# Tuning a nanobody against bacterial Cys-tRNA(Pro)/Cys-tRNA(Cys) deacylase

Target deacylase: MKKTNAMRILESAHIPYETASYDDDGEHELGRGAAEALAKKIGVDPKLVFKTIVMRTETKELCVFCESAMREINLKKARTAAGAKEIEPVKPDELLQLTGYVRGGCSPLGMKRKYRTFIDTCALDCEKIYISAGVRGEQIIIKPDDLIKACDALVCDLAL

Starting nanobody: EVQLVESGGGLVKPGGSLRLSCAASGFTLGLRDMAWFRQAPGKEREFVSKIERLGSTEYADSVKGRFTISRDNAKNSLYLQMNSLRAEDTAVYYCARVNNRFGPPYPIWGQGTLVTVSS

A model of the two together, with the target as the first chain:
Amino acid sequence: MKKTNAMRILESAHIPYETASYDDDGEHELGRGAAEALAKKIGVDPKLVFKTIVMRTETKELCVFCESAMREINLKKARTAAGAKEIEPVKPDELLQLTGYVRGGCSPLGMKRKYRTFIDTCALDCEKIYISAGVRGEQIIIKPDDLIKACDALVCDLAL
Amino acid sequence: EVQLVESGGGLVKPGGSLRLSCAASGFTLGLRDMAWFRQAPGKEREFVSKIERLGSTEYADSVKGRFTISRDNAKNSLYLQMNSLRAEDTAVYYCARVNNRFGPPYPIWGQGTLVTVSS
Repeated sequence: MKKTNAMRILESAHIPYETASYDDDGEHELGRGAAEALAKKIGVDPKLVFKTIVMRTETKELCVFCESAMREINLKKARTAAGAKEIEPVKPDELLQLTGYVRGGCSPLGMKRKYRTFIDTCALDCEKIYISAGVRGEQIIIKPDDLIKACDALVCDLAL
Repeated sequence: EVQLVESGGGLVKPGGSLRLSCAASGFTLGLRDMAWFRQAPGKEREFVSKIERLGSTEYADSVKGRFTISRDNAKNSLYLQMNSLRAEDTAVYYCARVNNRFGPPYPIWGQGTLVTVSS
């Protein structure tokens, strides 16, 4: 398996991680229930799987949010965390241009540009969490403390 | 490896003060829910105080107004300031990283530090 940008960032920082592979078989699973399907394929508790959502503020700043796949982001909490008046997810067809990642392969690590990153405090309830490695079909397994360090992330309450 | 090491216990007269410390390694203490518990001889371990990851604090009724929990992120350490100590405060005091919602259901404990309040 070729190393992804996310993996190279972790290795450069001497941050330990593991990987998990799965057969990626559908963009149809990017909606509700996609994280449960992914967790089933790799054989882990879906509470440990974290999704990465890129949002845009009213000033056009991009912010990265990591949230448990079993929870939804509260937009009021997200805009408060970012200090923004309005915030909304970027459209899926913009993701590649903005981040260098495709849908279902968006990692909080290794984007084309550095964006402010926010991680929901529930990540800290886990010994290790699963995030995209930056390609569909690959997950990185990492301690949440290490992810926060690698992303220079702010920890906040983001969930409904 | 996750470790919690308490210090600062000792012998103190009633009405005195003592400050307990808990040094953490293997995790970022300021990002976790942390607590103090105590266990007197022949009794069950009991809750003393908690500081949540986002800063909220809680105290057992028996220590409210006398004890203050705090932390220092730069030192990765938890503290318990104990004032107006009483004989019934005599116990081994334990630092704990308390349950998380998605992980093991029980705390990670330190080894404890003995506090004796006696004339």

The target site comprises helical residues K47, T121, C122, L124, D125, P144, D145 and I148, strand residues S68 and V155, and loop residues M70, R71, C126 and K143. Numbering is sequential along each chain, following no antibody scheme.

Every structure and binding outcome here is computed, with nothing measured. Each candidate mutates the nanobody, starting from the best design so far and compared with it.

## 1. F102W

F102W is predicted to strengthen binding and is carried forward. The starting nanobody has no reliable pose, whereas W102, in CDR3, packs against target K47, S68, M70, R71, C122 and D125 and makes a backbone hydrogen bond to K47. The larger ring may suit this broad patch, though size need not be the explanation.

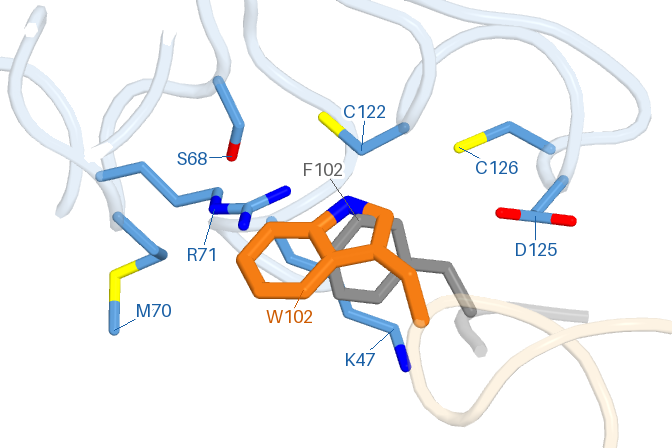
F102W, with the old side chain gray, the new one orange, and target residues including K47, M70, R71 and D125 blue. Dashes in these pictures mark polar contacts in a single prediction; the text goes by what most predictions agree on, which may be fewer bonds.

## 2. R32L+P104R

With R32L+P104R, predicted affinity decreases sharply, and no dependable pose remains. In CDR1, R32 forms a salt bridge with target D145, lies against L124 and hydrogen-bonds to its backbone. Leucine can supply neither polar interaction. In CDR3, P104 only grazes target D125, but its replacement may also contribute.

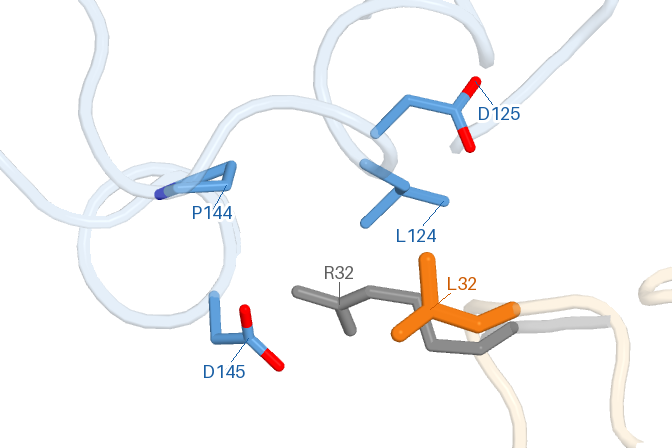
R32L overlaid on the earlier pose, near target L124 and D145.

## 3. R32V+R53S

R32V+R53S is predicted to bind far more weakly, and its placement is uncertain. Besides losing R32, it removes the CDR2 arginine that pairs with target D125 and hydrogen-bonds to the T121 backbone. Short, neutral side chains probably serve these aspartates poorly, though the two effects cannot be separated here.

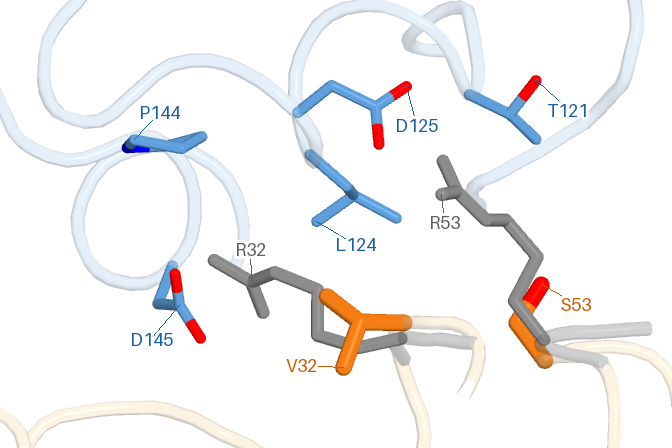
R32V+R53S on the earlier pose, beside target T121, L124, D125 and D145.

## 4. R32K

Predicted affinity is much lower with R32K. Lysine keeps the positive charge, yet the model finds no convincing pose. Charge alone therefore seems insufficient: arginine's flat, branched guanidinium group may be needed to engage target D145 and the L124 backbone together.

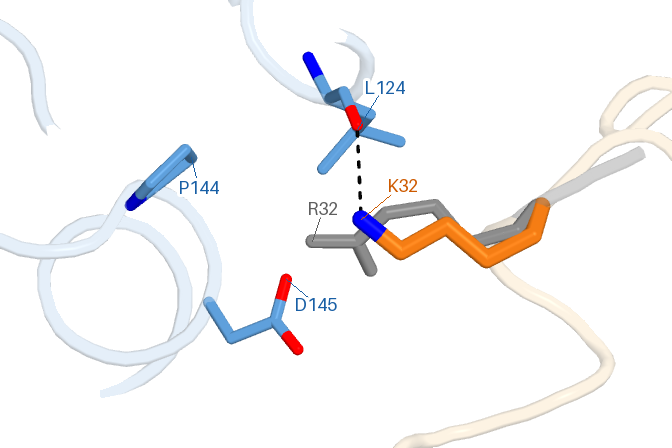
R32K beside target L124, P144 and D145.

## 5. L31D

L31D is predicted to destabilize the complex severely, leaving no clear pose. The CDR1 leucine rests against target L124. Aspartate puts a charge at that hydrophobic contact, where shedding its surrounding water is probably costly.

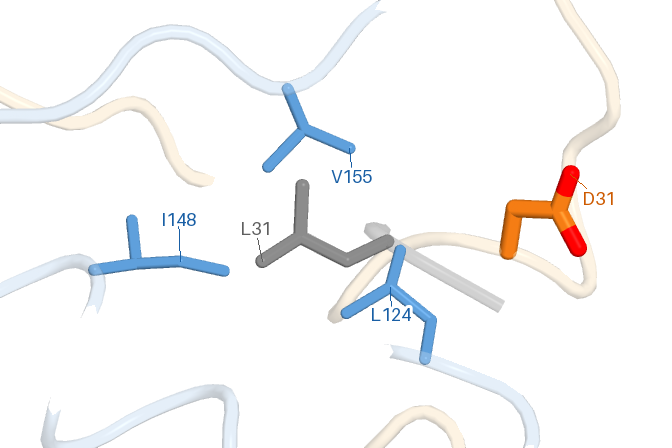
L31D with target L124, I148 and V155.

## 6. R32Y+R53Y

For R32Y+R53Y, predicted affinity decreases steeply, and the nanobody cannot be placed reliably. Tyrosines offer bulk and hydrogen bonding, but cannot reproduce the arginines' salt bridges to target D145 and D125.

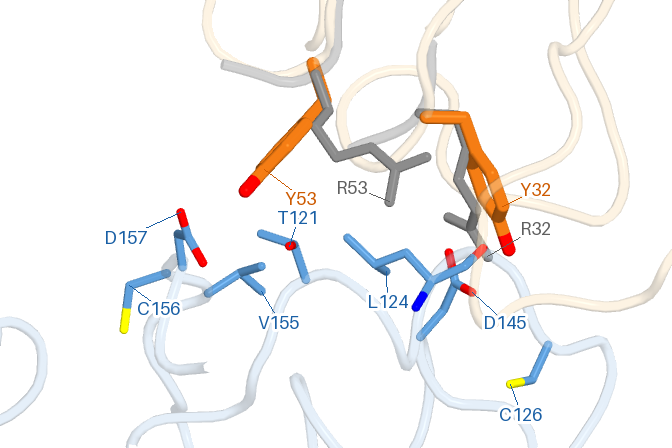
R32Y+R53Y superimposed on the earlier pose, near target T121, L124, D145 and V155.

## 7. R32V

R32V alone is predicted to weaken binding greatly. The pose becomes uncertain even with the nanobody's R53 intact. Valine could offer hydrophobic surface to target L124, but has no polar group for that residue's backbone or for D145.

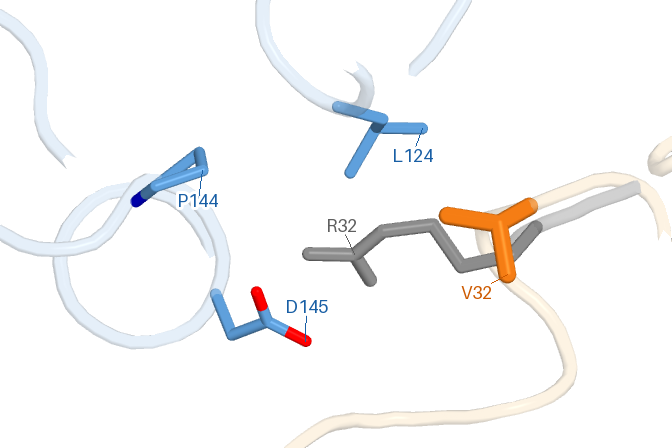
R32V on the earlier pose, with target L124, P144 and D145.

## 8. L31D+R32K

The L31D+R32K candidate has far lower predicted affinity and no trustworthy pose, like each single mutant. Neither mutation compensates for the other, plausibly because both disturb CDR1's fit around target L124.

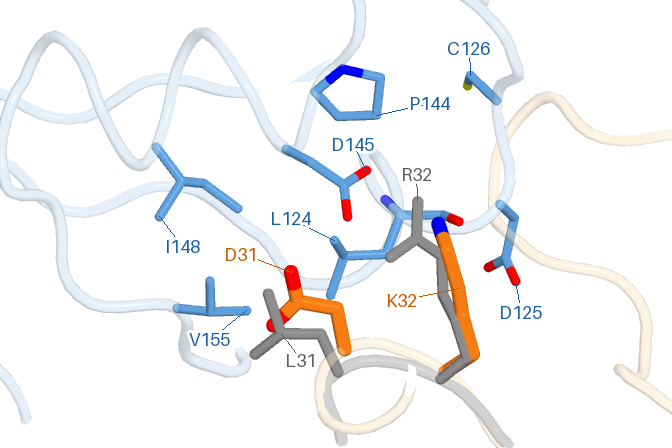
L31D+R32K overlaid on the earlier pose, near target L124, D145 and I148.

## 9. T28K

T28K is predicted to destabilize the complex markedly. In CDR1, T28 hydrogen-bonds to target D145 through both backbone and side chain; with lysine, no pose is well defined. Although lysine complements the acid's charge, a short hydroxyl side chain seems to fit the geometry better.

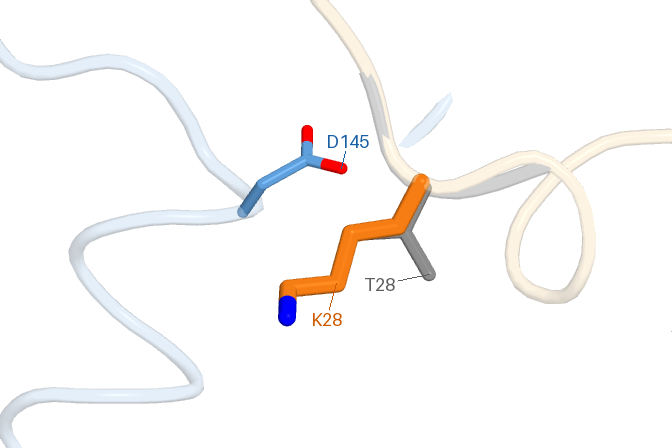
T28K on the earlier pose, next to target D145.

## 10. R32D+G103R

R32D+G103R is predicted to bind much more weakly and lacks a credible pose. Aspartate would face target D145 with a like charge. In CDR3, G103 only brushes target D125, and an arginine there fails to rescue the design.

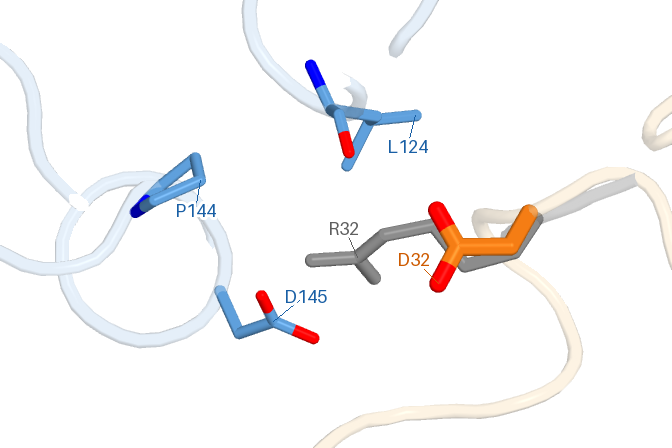
R32D placed on the earlier pose, with target L124, P144 and D145.

## 11. T28Y+W102Y

After T28Y+W102Y, predicted affinity is far lower and the pose unresolved. One tyrosine replaces the compact hydrogen-bonding partner of target D145, while the other shrinks the ring lying against target M70 and R71. Either or both could be responsible.

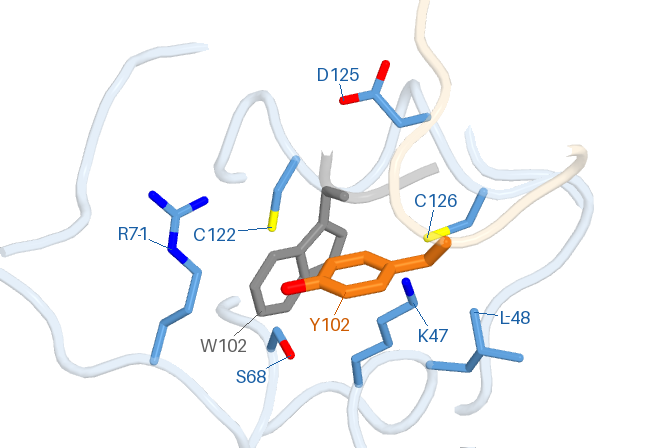
W102Y on the earlier pose, among target K47, S68, R71, C122 and D125.

## 12. W102D

W102D leaves predicted affinity essentially unchanged, so tryptophan stays. Aspartate gives up the broad packing and only skims target K47, while the nanobody's R101 approaches the like-charged target R71. These contacts do not explain the tolerance, a reminder that a well-packed residue is not necessarily indispensable.

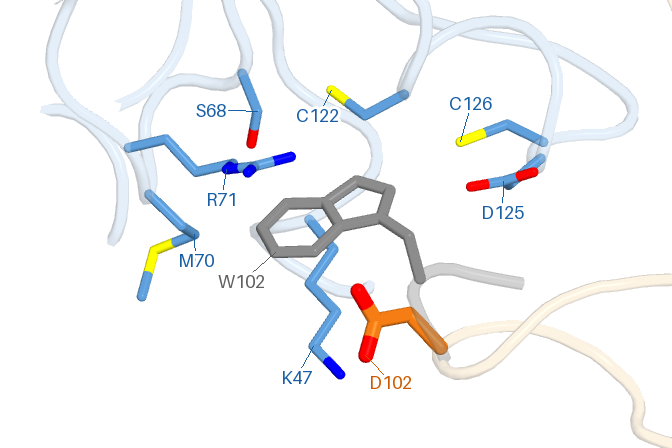
W102D amid target K47, S68, M70, R71 and D125.

## 13. P107Y

With P107Y, predicted affinity increases greatly, making F102W+P107Y the best design so far. Neither proline nor tyrosine at this CDR3 position contacts the target consistently. Elsewhere in the loop, N99 and R101 now pack against target D125, and R101 adds a backbone hydrogen bond to it. The nanobody's R53 loses its links to target T121 and D125. The benefit is probably indirect, perhaps because replacing the rigid proline lets CDR3 settle differently.

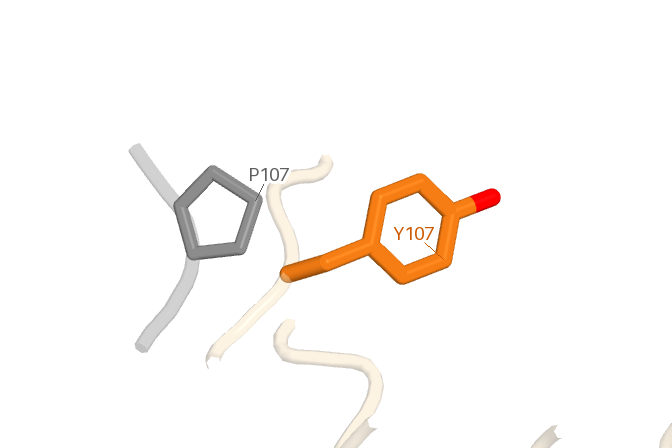
P107Y, with no target residue near enough to draw.

## 14. G26Q

G26Q is predicted to weaken binding substantially. In CDR1, G26 makes a backbone hydrogen bond to target K143, whereas glutamine has no lasting contact. The nanobody's N99 and N100 also lose contacts with target D125, although its R53 gains some with target T121 and L124. Glycine may permit a backbone shape that glutamine disfavors.

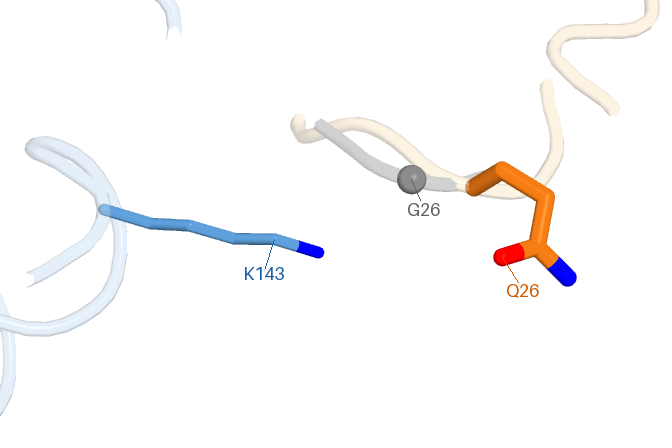
G26Q near target K143.

## 15. R101H+Y106E

R101H+Y106E is predicted to bind more tightly, and both CDR3 mutations are kept. H101 preserves arginine's packing against target T121 and D125 and its backbone hydrogen bond to D125, adding packing against C122 and a backbone hydrogen bond to R71. The nanobody's W102 also regains packing against D125. Y106 has only a glancing contact with that aspartate, and E106 has no persistent partner. Less positive charge near target R71 may help, but neither mutation is tested alone.

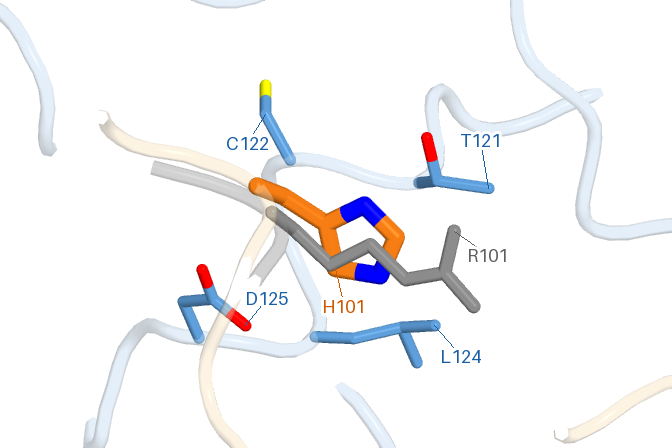
R101H with target T121, C122, L124 and D125.

## 16. R32W+H101N

Predicted affinity decreases drastically with R32W+H101N, and no reliable pose emerges. Tryptophan cannot replace the salt bridge to target D145, and asparagine offers less surface than histidine to target T121, C122 and D125. Earlier results suggest that losing R32 could suffice, leaving asparagine's effect unknown.

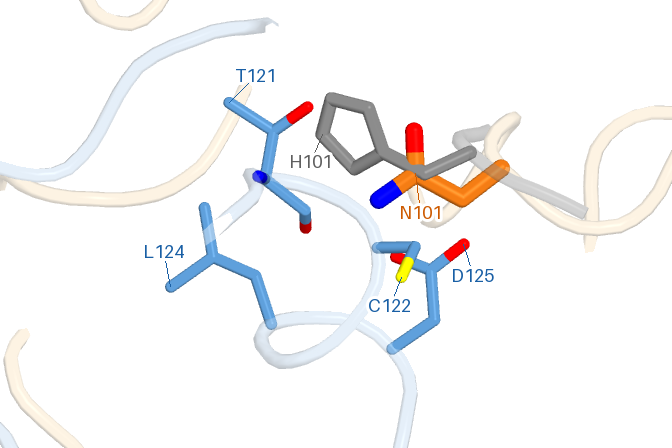
H101N overlaid on the earlier pose, beside target T121, C122, L124 and D125.

## 17. N99Y

N99Y is predicted to weaken binding and is set aside. Both residues pack against target D125 from CDR3. The nanobody's R53 gains contact with target V155 and its R97 hydrogen-bonds to the target L124 backbone, but its W102 loses a backbone hydrogen bond to D125. The bulkier ring may nudge the loop out of place.

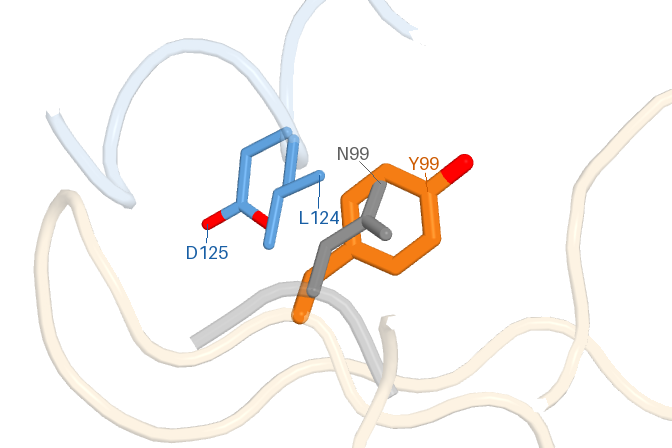
N99Y next to target L124 and D125.

## What this target wants from a binder

The best design overall is candidate 15, carrying R101H+F102W+Y106E+P107Y, with far higher predicted affinity than the start and a confidently modelled interface.

Final nanobody: EVQLVESGGGLVKPGGSLRLSCAASGFTLGLRDMAWFRQAPGKEREFVSKIERLGSTEYADSVKGRFTISRDNAKNSLYLQMNSLRAEDTAVYYCARVNNHWGPPEYIWGQGTLVTVSS

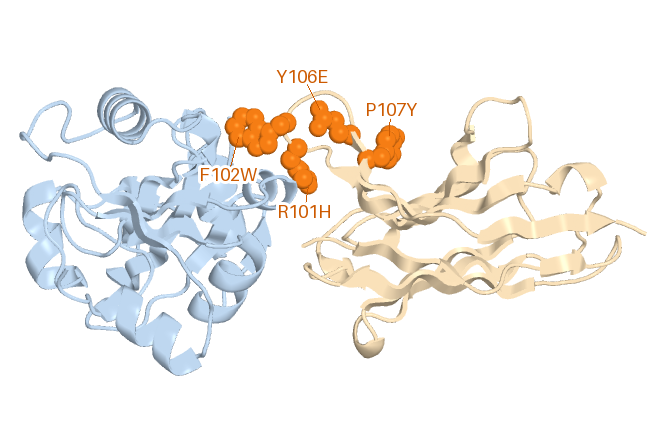
The final complex, with the target pale blue, the nanobody pale orange and side chains that differ from the start as orange spheres.

In CDR1, the predictions favor glycine at 26 for a backbone hydrogen bond to target K143, threonine at 28 for hydrogen bonds to D145, hydrophobic leucine at 31 against L124, and arginine at 32 spanning L124 and D145. Every candidate altering these positions fares much worse, even with lysine for arginine. CDR2 looks more adaptable, since its R53 changes partners and ends up hydrogen-bonded to the target V155 backbone.

In CDR3, they favor residues 99 to 102 gathered around target D125, using packing and backbone hydrogen bonds. Compact asparagine suits 99, and histidine at 101 does well together with glutamate at 106. Tryptophan outperforms phenylalanine at 102, although aspartate does about as well where tested. Tyrosine is preferred to proline at 107, apparently through loop shape. The changes to avoid are replacing R32, placing an acid at 31, and adding bulk at 26, 28 or 99.